# Fitting a minibinder to an integrase surface

How can a small helical protein grip a surface where leucines, prolines and tryptophans lie among polar and charged groups? Covering nonpolar atoms is favorable, but polar atoms that lose their water need new partners. The target here is an integrase, possibly a single domain of it, and the minibinder has 88 residues.

Target sequence: MLPKLAQEIRRDHGRAVADLSPQALRDEVARSHDHAAYALKITYLPTLVAWIKADVAWARGLRSNPTADLWIRRSTTPSLTAADLLAPLGR

Starting binder: SRKLPIKETLTEEQFLKIIEKLEKLLPRLATQRKIARELFKEFKEAKSKEEKEEIIKLFFNLLELYAVKAQKVSDEEFERVNEIIRDV

In silico complex, binder last:
Amino acid sequence: MLPKLAQEIRRDHGRAVADLSPQALRDEVARSHDHAAYALKITYLPTLVAWIKADVAWARGLRSNPTADLWIRRSTTPSLTAADLLAPLGR
Amino acid sequence: SRKLPIKETLTEEQFLKIIEKLEKLLPRLATQRKIARELFKEFKEAKSKEEKEEIIKLFFNLLELYAVKAQKVSDEEFERVNEIIRDV
């Protein structure tokens, strides 16, 4: 999953990650994944994938946002809350 | 990169005014409106100045996510957002 996800991010958001080597991009994807899956408990795979792509494409813009973090951590349905946060971002 | 004119404090009236003006300016951001309204409810219910200030920080983090980092508004819309915040 993660190597393919890094390839998709390079393909679809190449300018946003242009400053990252292939290894650095894979490392950012892994860090985004580990935070989203294990800290935030985003378990619904389509939402998890969309979250990682958005987070990495915006230079950790979701992972480091205190409001997004708080809303998901408060939620009894983290994957639904994450999807709600992603919807207006349009990806 | 673009930056919002962040405020550390807001009165109840100022907070609501920003929310109402942004809802008219950015009608397509329904989820942002929902979160902003819940933050406003918490702001009204908060018991201390420190709680209110933290809620204001969360509100501006929300605005930065959708107006600044996500690039979901044009330069013209972004300037109008800045004016709304500055002019309260």

All structures and changes in binding are computed predictions, and none has been checked by experiment. Each round makes substitutions in the reference, the best binder so far, which at first is the starting design.

## Round 1

What does E42H+Y66W+K72L do to binding?

Predicted binding falls sharply. In the reference, binder Glu42 forms a salt bridge with target Arg74, Tyr66 hydrogen-bonds to the backbone of target Leu85, and Lys72 lies against target Leu89. The variant cannot be placed reliably, and no single substitution can be blamed. The reference stays.

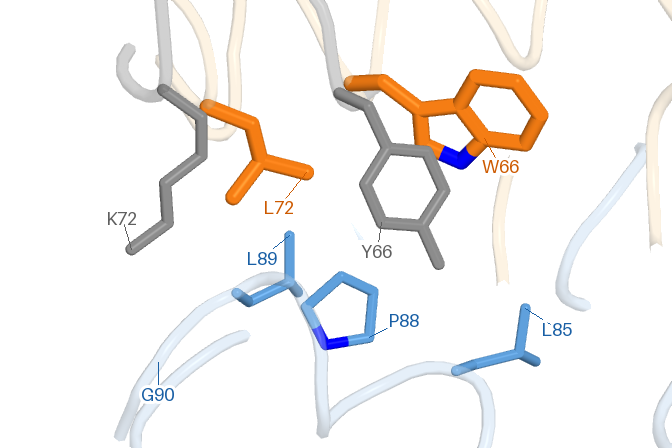
Y66W and K72L laid onto the earlier pose near target Leu85, Pro88 and Leu89, with old side chains gray, new ones orange and target residues blue. These views use one predicted model apiece and draw its polar contacts as dashes; the description keeps to bonds found in a majority of the models.

## Round 2

Is I35L+L62N an upgrade over the reference?

No, it is a large predicted downgrade. Binder Ile35 ordinarily touches target Trp71 and Leu85, while binder Leu62 meets target Thr67. Reshaping one side chain and making the other polar may spoil this packing, though the variant yields no dependable arrangement to inspect. Neither substitution is kept.

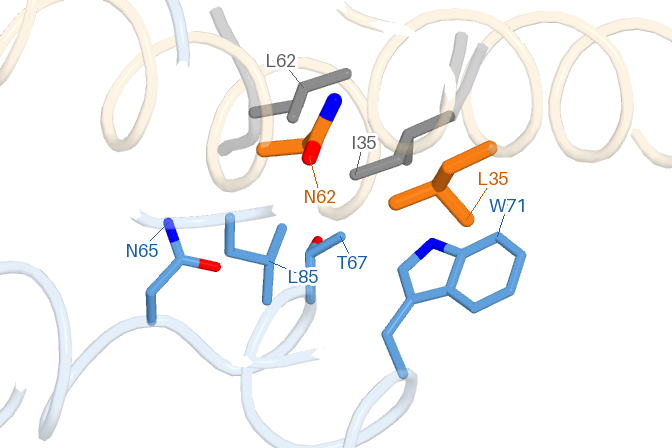
I35L and L62N with target Asn65, Thr67, Trp71 and Leu85.

## Round 3

Is I35V+L62Y likely to strengthen, weaken or preserve binding?

It weakens binding, by this estimate. The binder's smaller Val35 keeps target Trp71 but loses Leu85, which binder Tyr62 now reaches along with Thr67. Binder Leu58 also parts from target Leu70. The tyrosine's added reach apparently fails to offset these changes, and the pair is dropped.

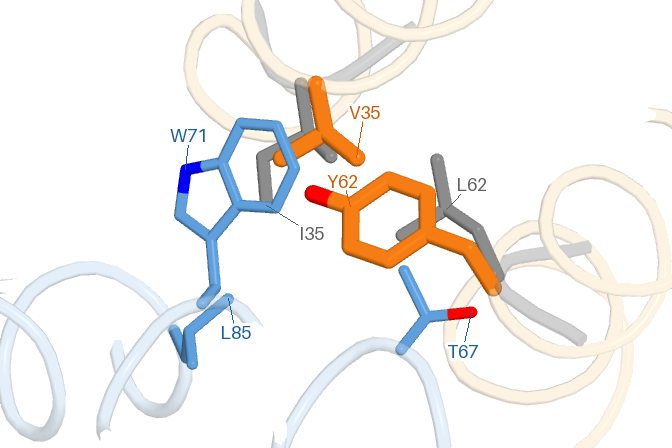
I35V and L62Y beside target Thr67, Trp71 and Leu85.

## Round 4

Does L65I enhance binding to the target?

No, it reduces modelled binding. Binder Leu65 rests against the target's Leu62 and Asn65, whereas the isoleucine variant has no trustworthy placement. The two side chains share their size and nonpolar character, so the position of the branch probably matters, either for fit or for the helix. Leucine stays.

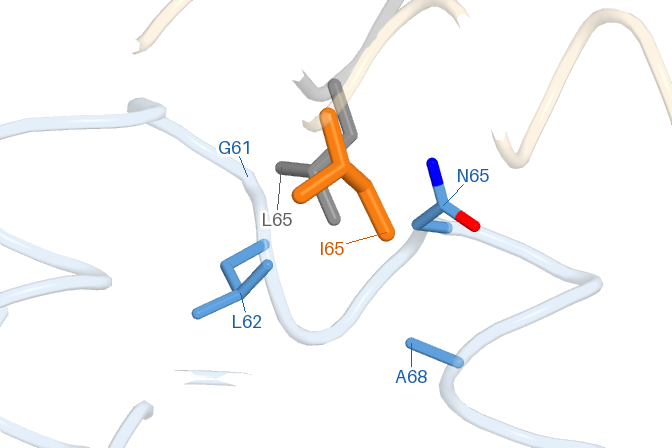
L65I near target Gly61, Leu62, Asn65 and Ala68.

## Round 5

What is the consequence of L39K for binding?

Binding is predicted to be much reduced. Leu39, on the binder's second helix, lies against target Trp71. Lysine would bring a positive charge to that nonpolar contact, near target Arg74. This is a plausible cause, although the variant's position is uncertain. The reference is unchanged.

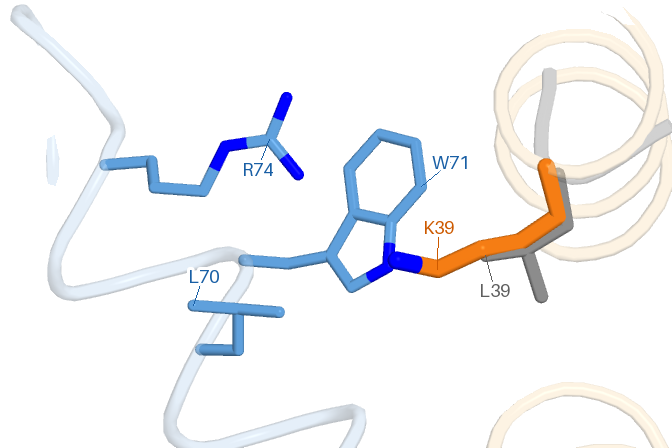
L39K with target Leu70, Trp71 and Arg74.

## Round 6

Does N61S+K69H improve on the reference?

Yes, it is a predicted upgrade. On the binder's third helix, Ser61 preserves asparagine's backbone hydrogen bond to target Asn65 and its contact with Pro66. Binder Lys69 only grazes target Trp58, but His69 lies against target Pro88 and Leu89 and hydrogen-bonds to the Pro88 backbone. These contacts may help, though neither substitution is tested alone. Both enter the reference.

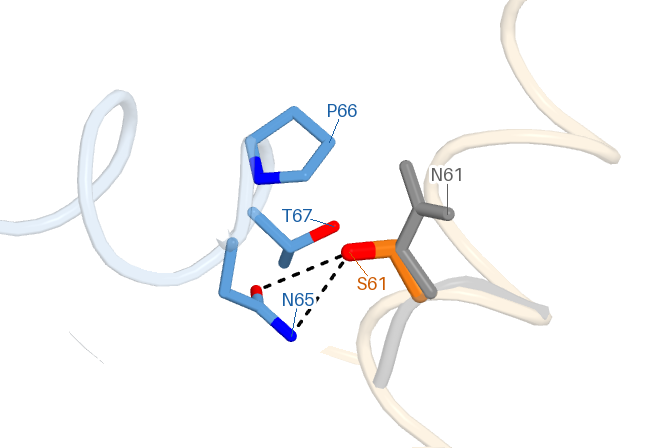
N61S beside target Asn65, Pro66 and Thr67.

## Round 7

What is the best estimate for L29M+E64G+H69K: stronger, weaker or similar binding?

Stronger, by this estimate. In a binder loop, Leu29 touches target Pro88, while Met29 has no lasting contact. Binder position 64 has none before or after. Restoring Lys69 trades histidine's contacts for one with target Gly61, and binder Lys72 regains target Leu89. The contacts do not readily explain the gain. All three substitutions carry forward.

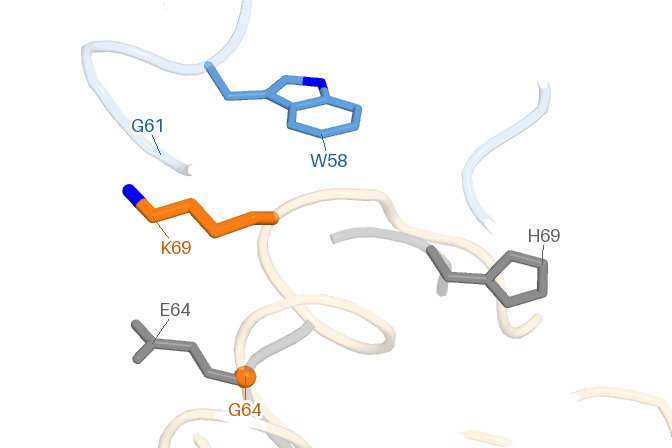
H69K and E64G near target Trp58 and Gly61, with the old binder laid onto the new pose.

## Round 8

Does T31M+I35F+E38F enhance binding?

No, computed binding drops steeply. Binder Thr31 hydrogen-bonds to the backbone of target Asp84, while binder Ile35 and Glu38 lean on target Trp71. Methionine lacks threonine's hydroxyl, and two phenyl rings may crowd the tryptophan, but no reliable complex emerges to support either explanation. The set is discarded.

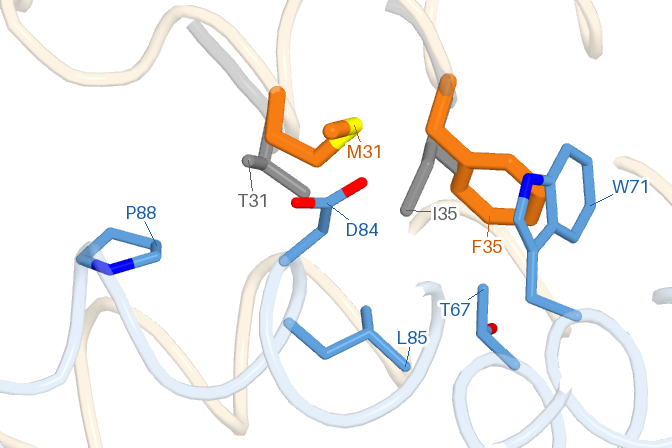
I35F and T31M laid onto the earlier pose near target Trp71, Asp84 and Leu85.

## Round 9

How does T31P+E38K+S61A affect binding?

It greatly reduces predicted binding. The reference hydrogen-bonds to target Asp84 through Thr31 and to target Asn65 through Ser61. The variant, which has no well-defined placement, removes both hydroxyls and reverses a charge beside target Trp71. Any of these changes could contribute, and none is retained.

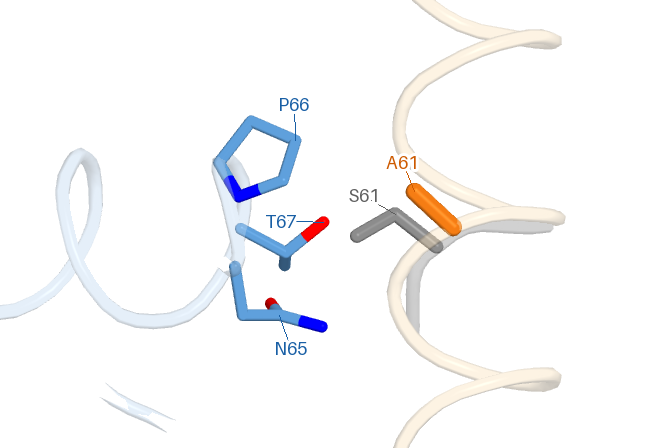
S61A laid onto the earlier pose beside target Asn65, Pro66 and Thr67.

## Round 10

Is T31I+S61N+E83K an upgrade over the reference?

No, it is a modelled downgrade. Binder Ile31 still touches target Asp84 but loses the hydrogen bond and the Leu85 contact. Binder Asn61 keeps the backbone bond to target Asn65 without serine's additional bond. Binder position 83 stays off the interface, and Lys72 loses target Leu89. Lost hydrogen bonding is one plausible cost. The reference stands.

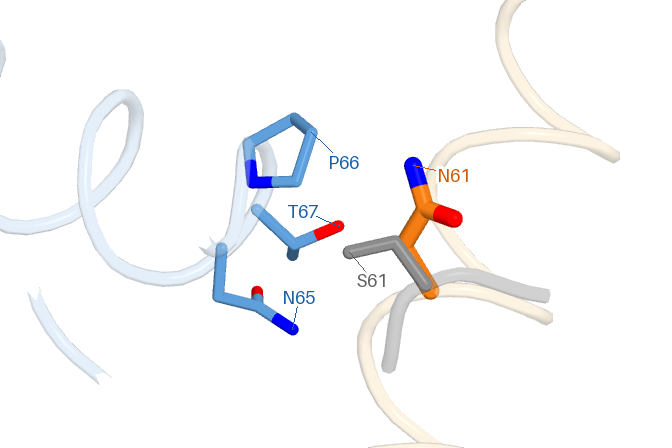
S61N with target Asn65, Pro66 and Thr67.

## Round 11

Should L65T strengthen, weaken or preserve binding?

It weakens binding greatly, by this estimate. Binder Thr65 forms a hydrogen bond to target Asn65 but gives up leucine's packing against that residue and target Leu62. Together with L65I, this suggests that leucine's shape and nonpolar reach are worth more here than a new polar contact. Leucine remains.

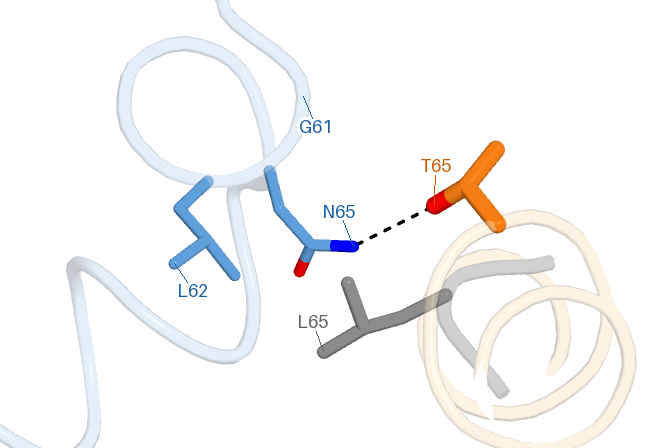
L65T near target Gly61, Leu62 and Asn65.

## Round 12

Does I35T enhance binding to the target?

No, predicted binding is far weaker. Binder Ile35 covers part of target Trp71. Threonine branches at the same carbon but is shorter and polar, so it probably makes a poorer partner for the indole ring. The variant's bound geometry is unresolved, and isoleucine is kept.

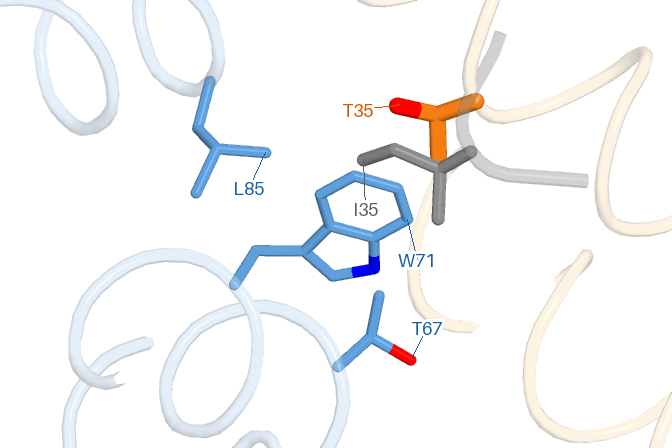
I35T beside target Thr67, Trp71 and Leu85.

## Round 13

What happens to binding with L39Y+L58N+S61L?

It is expected to fall a long way. Binder Leu58 contacts target Pro66 and Leu70 and makes a backbone hydrogen bond to Thr67. Asparagine makes that position polar, while the other substitutions add bulk near target Trp71 and Asn65. Their effects cannot be separated, and no credible placement results. All are dropped.

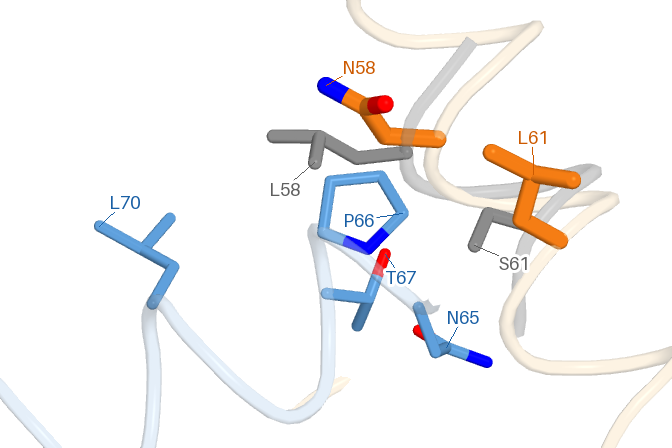
S61L and L58N with target Asn65, Pro66, Thr67 and Leu70.

## Round 14

Is K72M a step up from the reference?

No, it is a large predicted step down. From a binder loop, Lys72 touches target Pro88 and Leu89 and hydrogen-bonds to the Leu89 backbone. Methionine holds no persistent contact. The binder also shifts, and its Thr31 loses the bond to target Asp84, so the cost may extend beyond the loop. The reference stays.

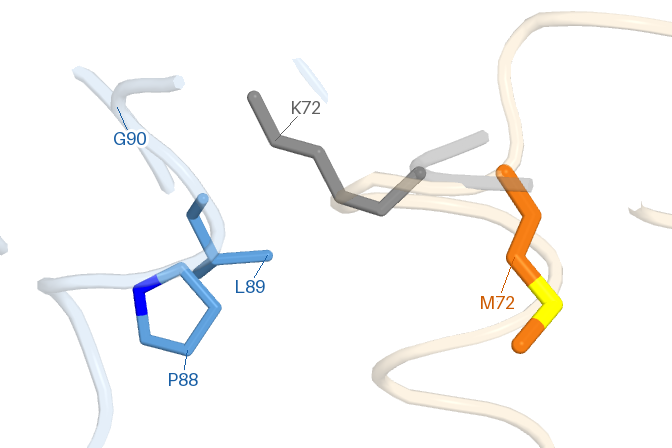
K72M near target Pro88, Leu89 and Gly90.

## Round 15

Would K72E strengthen, weaken or preserve binding?

It roughly preserves binding, by this estimate. Binder Glu72 only brushes target Pro88 and Gly90, and binder Leu65 loses contact with target Asn65. The contacts do not explain this tolerance, but a positive charge at position 72 appears dispensable. The substitution is not adopted.

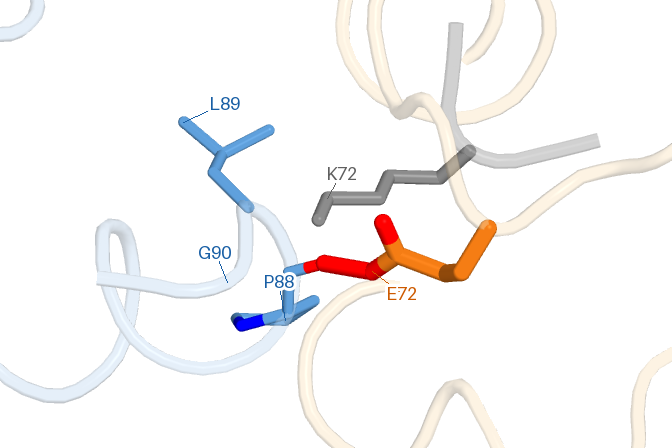
K72E beside target Pro88, Leu89 and Gly90.

## Round 16

Does K72V enhance binding?

Yes, it enhances predicted binding. Binder Val72 rests against target Leu89, without lysine's hydrogen bond or Pro88 contact. Since methionine fares badly, nonpolar character alone is not the explanation. A compact side chain may meet Leu89 while giving up less freedom of movement than a long one. Val72 joins the reference.

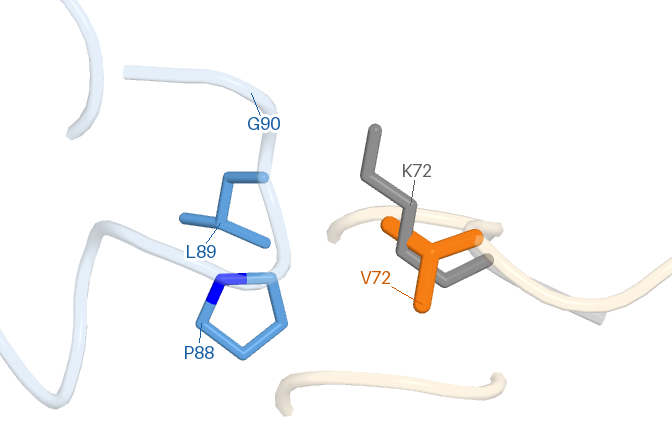
K72V with target Pro88, Leu89 and Gly90.

## Round 17

What does L62V+L65R mean for binding?

Modelled binding is greatly reduced. Binder Leu62 normally meets target Thr67, and binder Leu65 meets target Leu62 and Asn65. Shortening the first and placing a charge at the second probably disrupts this packing, although the variant cannot be positioned with certainty. Both leucines stay.

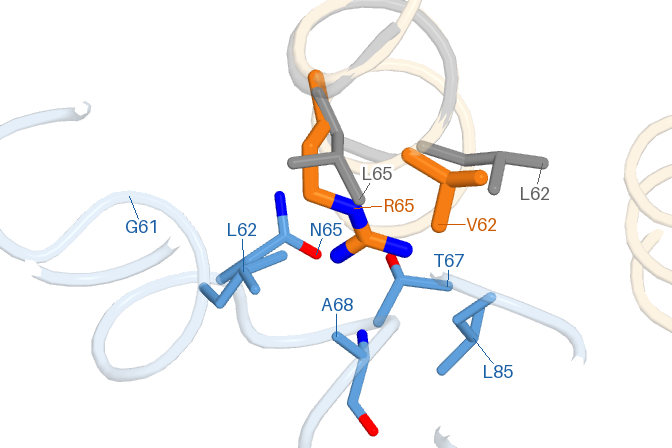
L65R and L62V laid onto the earlier pose near target Leu62, Asn65 and Thr67.

## Round 18

Is Y66F an upgrade over the reference?

No, it is a computed downgrade. Binder Tyr66 hydrogen-bonds to the backbone of target Leu85 and lies against Pro88 and Leu89. Phenylalanine, lacking the hydroxyl, merely skims target Leu89, which binder Leu65 now contacts. The hydroxyl seems both to supply a bond and to hold the ring in place. Tyrosine is retained.

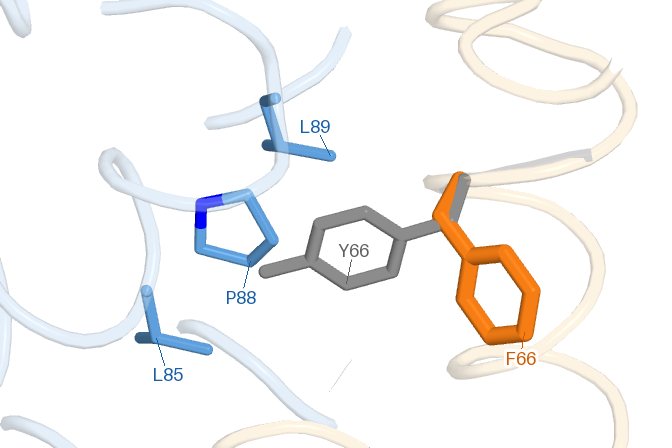
Y66F near target Leu85, Pro88 and Leu89.

## What the target asks of a binder

The best design overall comes from round 16. It differs from the start by L29M+N61S+E64G+K72V and is predicted to bind far better, with a confidently modelled interface.

Final binder: SRKLPIKETLTEEQFLKIIEKLEKLLPRMATQRKIARELFKEFKEAKSKEEKEEIIKLFFSLLGLYAVKAQVVSDEEFERVNEIIRDV

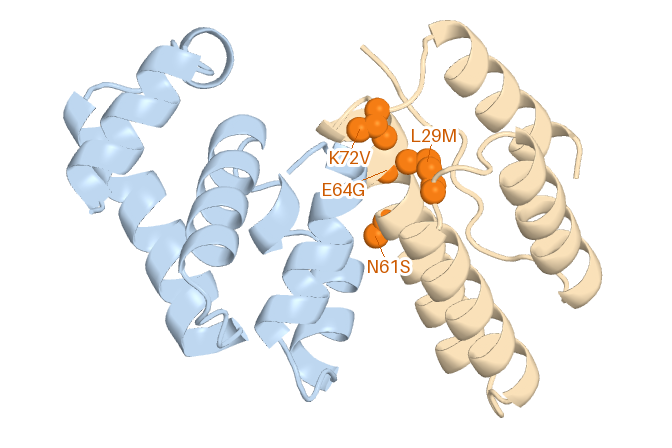
The whole final complex, with the target pale blue, the binder pale orange and side chains that differ from the start as orange spheres.

On the binder's second helix, the predictions favor aliphatic Ile35 and Leu39 against target Trp71, which binder Glu38 also touches. Flanking them, Thr31 bonds to the backbone of target Asp84 and Glu42 pairs with target Arg74. Support for the threonine and both glutamates comes only from contacts and combined substitutions.

On the binder's third helix, they favor Leu65 against target Leu62 and Asn65, and Tyr66 with its hydroxyl available to the backbone of target Leu85. Binder Leu58, Ser61 and Leu62 cover the target from Asn65 to Thr67, though none is varied alone. In the following loop, compact valine is the best residue tried at binder position 72, beside target Leu89.

The predictions argue against polar or charged replacements at binder positions 35, 39 and 65, moving the branch at 65, removing the hydroxyl at 66 and placing methionine at 72. Overall, they favor closely fitted nonpolar side chains, bordered by hydrogen bonds to the target's backbone.